Shaping a nanobody against dihydropteroate synthase

The surface this nanobody covers on dihydropteroate synthase from Selenomonadaceae is mostly helical. Lysines and an arginine give it positive charge, and proline, valine, isoleucine and methionine add nonpolar patches. All structures and binding effects described here come from computation, not measurement.

Target sequence: MINDFSPEILDLNTIDEARQAMQDIHCTDAGIKIMQDKALFKVIKLYDVNSKAANILKQTFLSKGGEVAISRHCADLSKETSDVIIMATIHQYKRAIPVLKMQPWKLKQIAEILTTMIKEV

Starting nanobody: QVQLVESGGGLVQPGGSLRLSCAASGFAFGPSVETWVRQAPGKGPEWIADIFLGHKTYRDDSTKGRFTISRDNAKNTLYLQMTSLKPEDTALYYCTAFGPGESSPGDWGFYRGPGTQVTVSS

Here is the predicted structure of the unmutated complex.
Amino acid sequence: MINDFSPEILDLNTIDEARQAMQDIHCTDAGIKIMQDKALFKVIKLYDVNSKAANILKQTFLSKGGEVAISRHCADLSKETSDVIIMATIHQYKRAIPVLKMQPWKLKQIAEILTTMIKEV
Amino acid sequence: QVQLVESGGGLVQPGGSLRLSCAASGFAFGPSVETWVRQAPGKGPEWIADIFLGHKTYRDDSTKGRFTISRDNAKNTLYLQMTSLKPEDTALYYCTAFGPGESSPGDWGFYRGPGTQVTVSS
Repeated sequence: MINDFSPEILDLNTIDEARQAMQDIHCTDAGIKIMQDKALFKVIKLYDVNSKAANILKQTFLSKGGEVAISRHCADLSKETSDVIIMATIHQYKRAIPVLKMQPWKLKQIAEILTTMIKEV
Repeated sequence: QVQLVESGGGLVQPGGSLRLSCAASGFAFGPSVETWVRQAPGKGPEWIADIFLGHKTYRDDSTKGRFTISRDNAKNTLYLQMTSLKPEDTALYYCTAFGPGESSPGDWGFYRGPGTQVTVSS
């Protein structure tokens, strides 16, 4: 029966909203620090990313449990660039960013952009 | 100002063990993503392991099961315990940290040490 457990979809978009929801069910402060970043999922689109960098982005986020949509032309490098769509929790972004900081093909710059964008959440 | 300083590298025979240390000053480990990375001459950097809020991940390759990341918060020091070392583990090993800054907790910075050389050779 759909009303069992009184299901409710939460629309959590900021750290403060995630913290408040978890505080309302009496999670510990230590637990909230770990979980708050996992409650926030952000989809970030980047345009005209080098195809080699797009492949590295995808593998990096996959290794942290996220996902990146890239052009099929990145597999055979038949085009120089791809738009990319990164799909991940804030927790996964934070783990991916330091890996990207070490990579070529402007991935250091992309990592700086992602750092700025997730700071505002 | 933030400094990360690695130590514990050196020359070791195949099959040997080393424990690398990364001491931080001007920056507190714990709330940050802390990472060990290696780079062999002429090759790109390879991340090895990270720790973030108690959760550890490791690269899934020939280092699997041989390397362990850990942290001592009281000493503000990150460790990499390496065992069963092989010649292909020869590289410069360095640590990174990505996390809240000293003056602005919401403003995450990236920091990297100069590294410590590990040479595995008979």

Residues are numbered sequentially along each chain, not by an antibody scheme. Each variant is built on and compared with the reference, the best design so far.

The first variant changes the binder's CDR3 loop: aspartate 107 to serine and phenylalanine 110 to tyrosine. Asp107 forms a salt bridge with target Lys119, and Phe110 rests on target Pro98 and Lys101. The variant shows much poorer predicted binding and has no reliable pose. The lost charge or the added hydroxyl could be responsible.

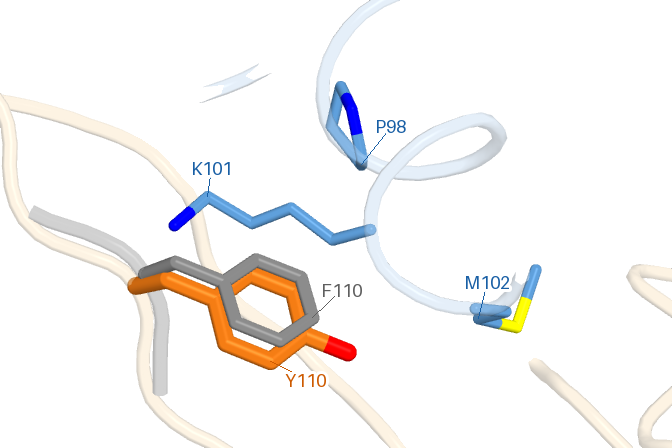
Phenylalanine 110 to tyrosine, with the old side chain gray, the new one orange, and target Pro98, Lys101 and Met102 blue. Each close-up shows one of several predicted models, with close polar atoms joined by dashes; the text follows the consensus of the predictions, so the two can differ.

Next come leucine 53 to asparagine, in CDR2 against target Ile34, and phenylalanine 110 to leucine, over target Pro98 and Lys101. Together, they appear to strongly disfavor binding in the model. The binder's placement is uncertain, but both mutations plausibly reduce nonpolar contact.

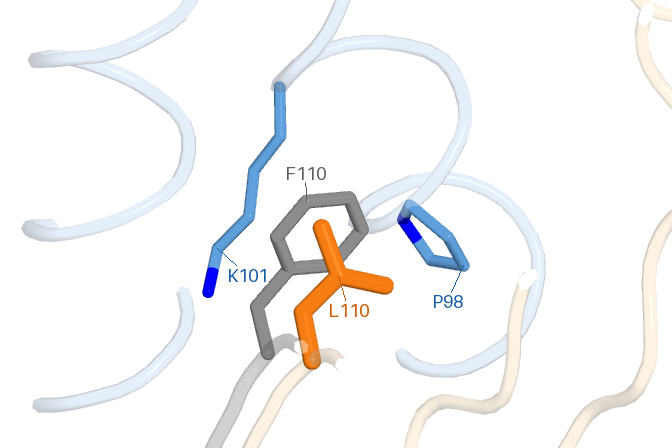
Phenylalanine 110 to leucine, beside target Pro98 and Lys101.

Another variant combines aspartate 107 to arginine, tryptophan 108 to leucine and phenylalanine 110 to glutamine. The original residues meet target Lys119, Lys94, and Pro98 with Lys101, respectively. Predicted affinity falls sharply, and no dependable pose emerges. Losing aromatic rings may hurt, as may facing a lysine with a positive charge.

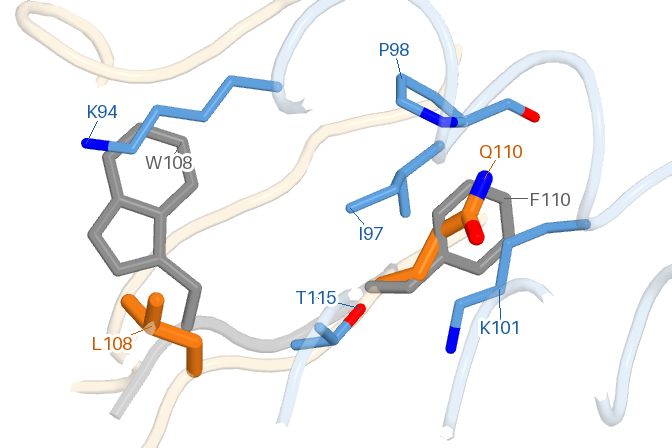
Tryptophan 108 to leucine and phenylalanine 110 to glutamine, overlaid on the reference pose near target Lys94, Ile97, Pro98, Lys101 and Thr115.

Valine 33 to alanine is paired with glycine 106 to arginine. Val33, in CDR1, nestles against target Lys94, Arg95 and Pro98, while Gly106, in CDR3, grazes target Lys119. In this binder, the pair is predicted to impair binding severely. The new contacts cannot be assigned, though alanine may be too small to fill valine's place.

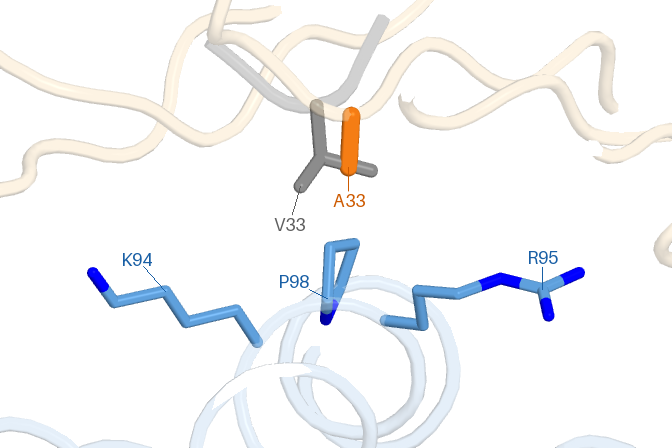
Valine 33 to alanine, beside target Lys94, Arg95 and Pro98.

Valine 33 to aspartate alone alters that same contact with target Lys94, Arg95 and Pro98. After this mutation, the binder is expected to lose much of its affinity, and its pose is unresolved. Despite the positive charges nearby, this position probably meets the carbon portions of those side chains, where a carboxylate is costly to bury.

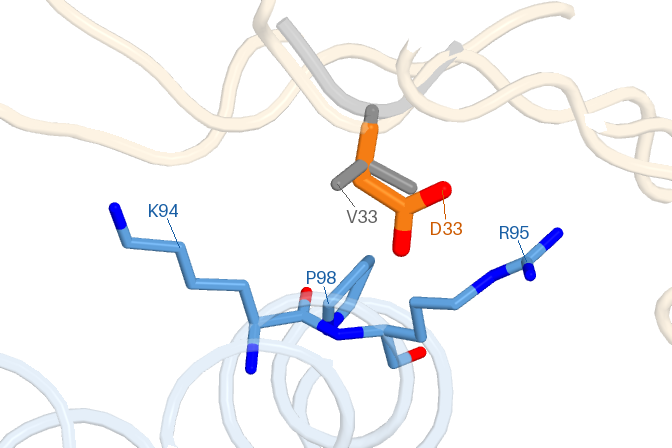
Valine 33 to aspartate, overlaid on the reference pose near target Lys94, Arg95 and Pro98.

The next variant carries alanine 28 to threonine, histidine 55 to glutamate and glycine 99 to alanine. Of the old residues, only His55 in CDR2 has a steady contact, a backbone hydrogen bond to target Arg95. The variant shows better predicted binding and becomes the reference. Glu55 keeps that bond, adds salt bridges with target Lys38 and Arg95, and hydrogen bonds to target His91. Thr28 and Ala99 make no steady contact, and binder Val33 loses touch with target Pro98. Charge pairing is the likeliest explanation, although this variant cannot separate the mutations.

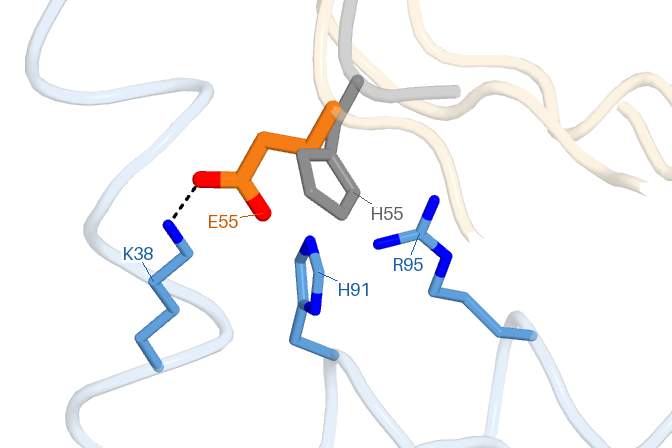
Histidine 55 to glutamate, beside target Lys38, His91 and Arg95.

On this reference, glutamate 55 to histidine is combined with threonine 57 to aspartate. Glu55 engages target Lys38, His91 and Arg95, and its CDR2 neighbor Thr57 hydrogen bonds to target Lys64. Taken together, the mutations appear highly unfavorable to computed binding. There is no trustworthy pose, but removal of the glutamate's salt bridges is a reasonable suspect.

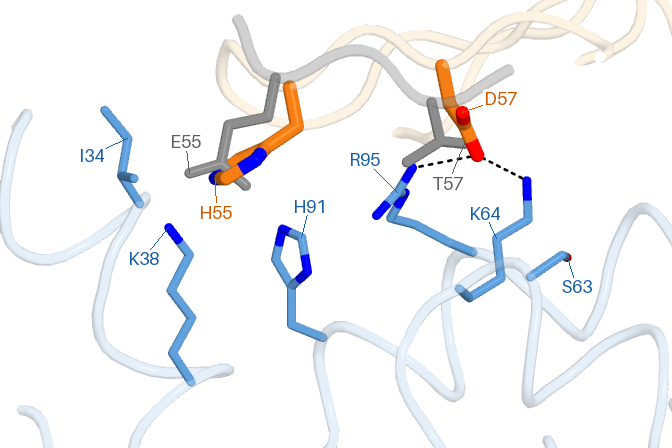
Glutamate 55 to histidine and threonine 57 to aspartate, with target Ile34, Lys38, Ser63, Lys64, His91 and Arg95.

Glutamate 55 to tyrosine and threonine 57 to tyrosine change the same polar contacts, alongside phenylalanine 98 to methionine. Phe98, in CDR3, lies against target Lys94, Ile97, Pro98 and Thr115. The result is a large predicted affinity loss, without a clear pose. Lost charge, added bulk and the missing ring at 98 could each contribute.

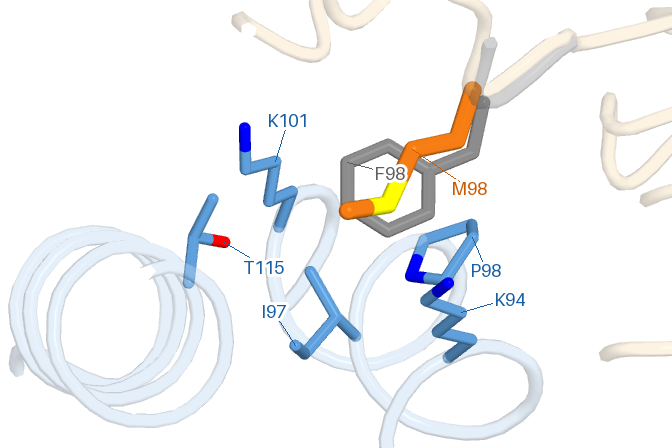
Phenylalanine 98 to methionine, among target Lys94, Ile97, Pro98, Lys101 and Thr115.

Valine 33 to methionine comes with glutamate 55 to histidine. Here Val33 touches target Lys94, while Glu55 pairs with target Lys38 and Arg95. Introduced together, they greatly impair modelled binding and leave the pose undetermined. Methionine may crowd the interface, but the change at 55 could be enough.

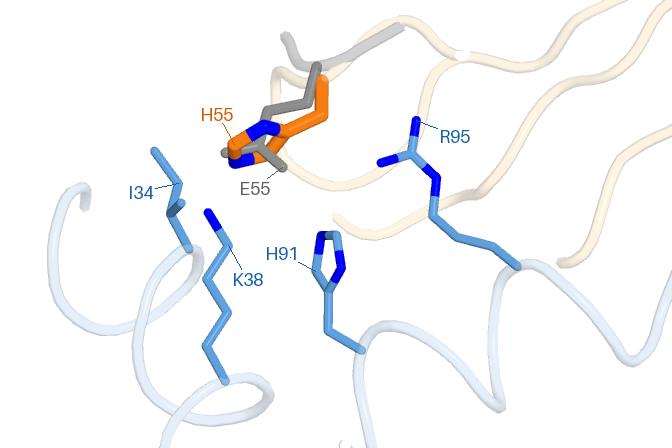
Glutamate 55 to histidine, overlaid on the reference pose near target Ile34, Lys38, His91 and Arg95.

Glutamate 55 to histidine now appears by itself, at the contact with target Lys38, His91 and Arg95. Afterward, expected affinity is far below that of the reference. His55 hydrogen bonds to Lys38 and keeps the backbone bond to Arg95, but the salt bridges and the His91 bond disappear. This isolates position 55 and suggests that a neutral hydrogen bond is a poor substitute for negative charge here.

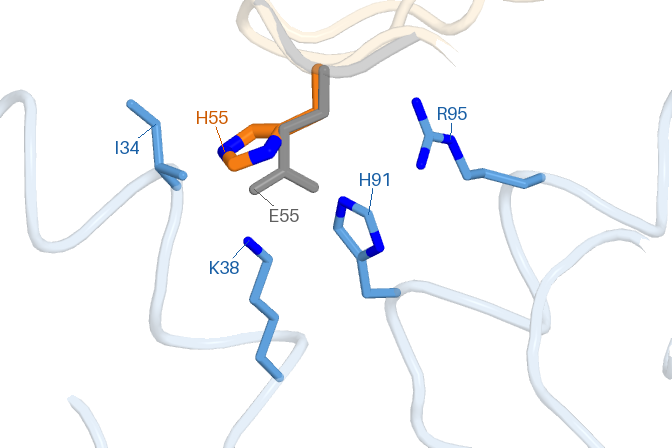
Glutamate 55 to histidine, beside target Ile34, Lys38, His91 and Arg95.

Aspartate 50 to leucine, phenylalanine 52 to glutamate and threonine 96 to methionine follow. In CDR2, Asp50 forms salt bridges with target Lys64 and Arg95, and Phe52 leans on target His91, Lys94 and Arg95. Thr96, in CDR3, brushes target Pro98 and Met102. This variant shows far weaker predicted binding and cannot be placed reliably. It probably sacrifices both charge pairing and aromatic packing.

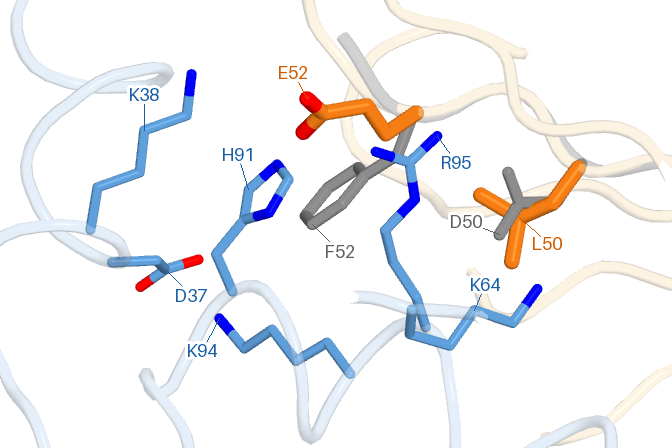
Phenylalanine 52 to glutamate and aspartate 50 to leucine, overlaid on the reference pose near target Asp37, Lys38, Lys64, His91, Lys94 and Arg95.

Alanine 99 to glycine restores the starting residue at a CDR3 position with no steady target contact. On its own, it appears to favor binding in the model, and it is carried forward. Gly99 makes no steady contact either, so the contacts do not explain the gain.

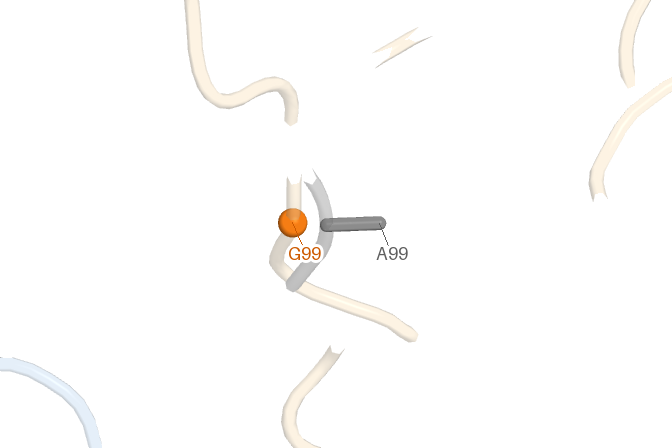
Alanine 99 to glycine, with no target residue close enough to draw.

The next combination is aspartate 50 to threonine, isoleucine 51 to leucine and glycine 106 to alanine. Asp50 pairs with target Lys64 and Arg95, while Ile51 and Gly106 only skim target Arg95 and Lys119, respectively. Predicted affinity drops. The binder adopts a different pose, with Thr50 lightly touching target Pro104 and Trp105, and no steady contact from Leu51 or Ala106. The Asp50 salt bridges may help set the original orientation.

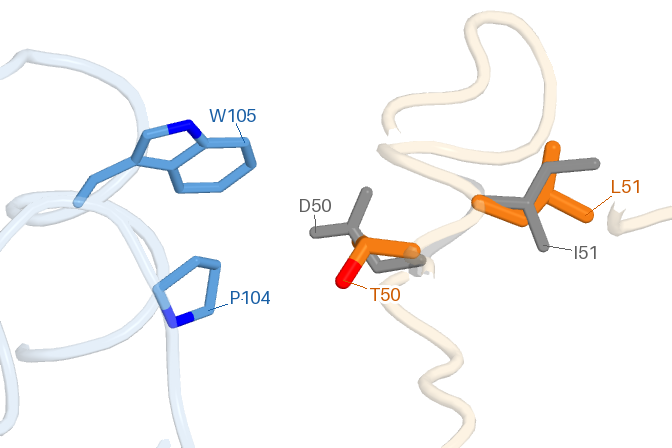
Aspartate 50 to threonine and isoleucine 51 to leucine, with the old binder overlaid on the new pose near target Pro104 and Trp105.

Threonine 57 to aspartate is now joined with glycine 106 to arginine. In the current reference, Thr57 just reaches target Lys64 and Arg95, and Gly106 grazes target Lys119. In this binder, the pair improves predicted binding, giving a new reference. Arg106 lies along Lys119 and hydrogen bonds to its backbone, while Asp57 lightly touches target Ser63 and Arg95. In the binder's framework, Val37 gains contact with target Met102, and Trp47 a hydrogen bond to target Ser63. Arginine's reach or aspartate's charge could be helping. Both mutations appear earlier in poorly ranked variants, perhaps because of their partners there.

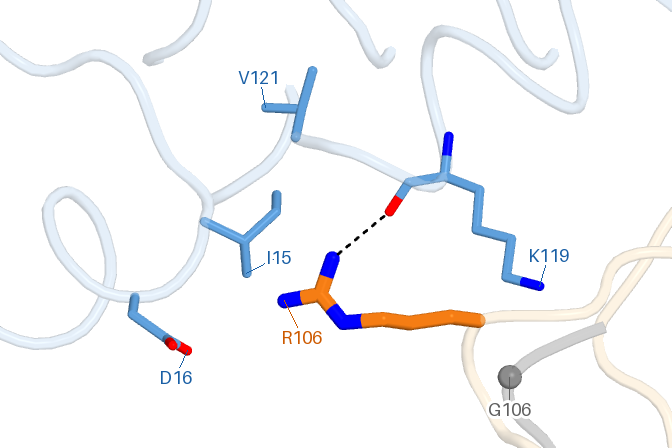
Glycine 106 to arginine, near target Ile15, Asp16, Lys119 and Val121.

Arginine 106 to lysine changes the residue that lies along target Lys119 and bonds to its backbone. After the swap, expected affinity is about level with the reference, which keeps arginine. Lys106 retains the packing without the hydrogen bond, suggesting that this bond adds little.

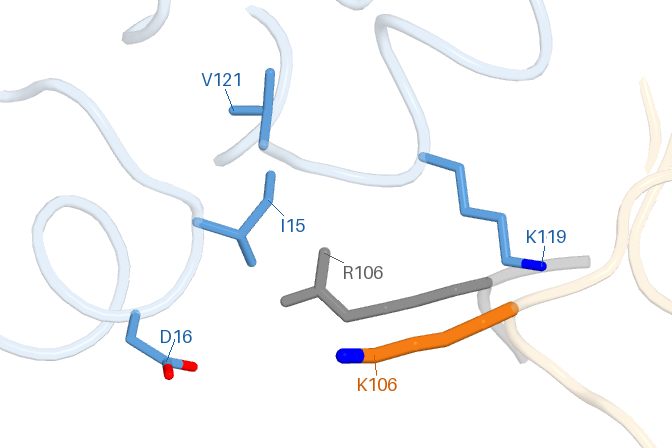
Arginine 106 to lysine, near target Ile15, Asp16, Lys119 and Val121.

The best design overall carries alanine 28 to threonine, histidine 55 to glutamate, threonine 57 to aspartate and glycine 106 to arginine. Its predicted binding is far better than that of the start, with moderate confidence in the modelled interface.

Final nanobody: QVQLVESGGGLVQPGGSLRLSCAASGFTFGPSVETWVRQAPGKGPEWIADIFLGEKDYRDDSTKGRFTISRDNAKNTLYLQMTSLKPEDTALYYCTAFGPGESSPRDWGFYRGPGTQVTVSS

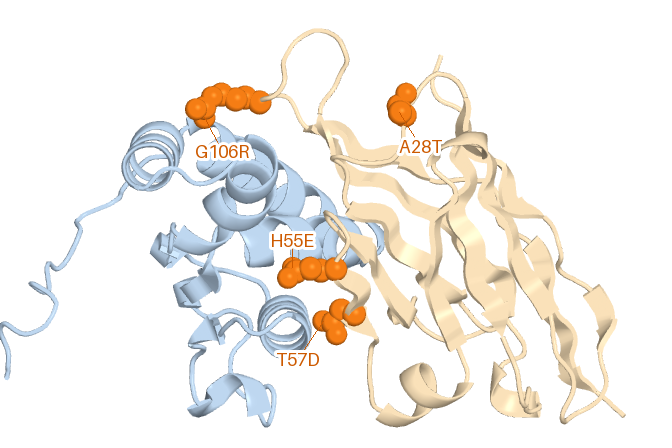
The final complex, with the target pale blue, the binder pale orange, and side chains that differ from the start as orange spheres.

Against this target, the predictions favor acidic side chains placed to form salt bridges. The clearest case is binder Glu55, facing target Lys38 and Arg95. Asp50, facing target Lys64 and Arg95, and Asp107, facing target Lys119, fit the pattern but are changed only in combinations. At binder position 106, arginine and lysine serve about equally.

The predictions also favor keeping the binder's nonpolar contacts: compact Val33, Leu53 against target Ile34, and aromatic Phe52, Phe98, Trp108 and Phe110 along the target helix from His91 to Met102. Of these, only Val33 is changed alone. The changes to avoid are aspartate at 33, histidine in place of Glu55, and combinations that strip away aromatic rings or salt bridges.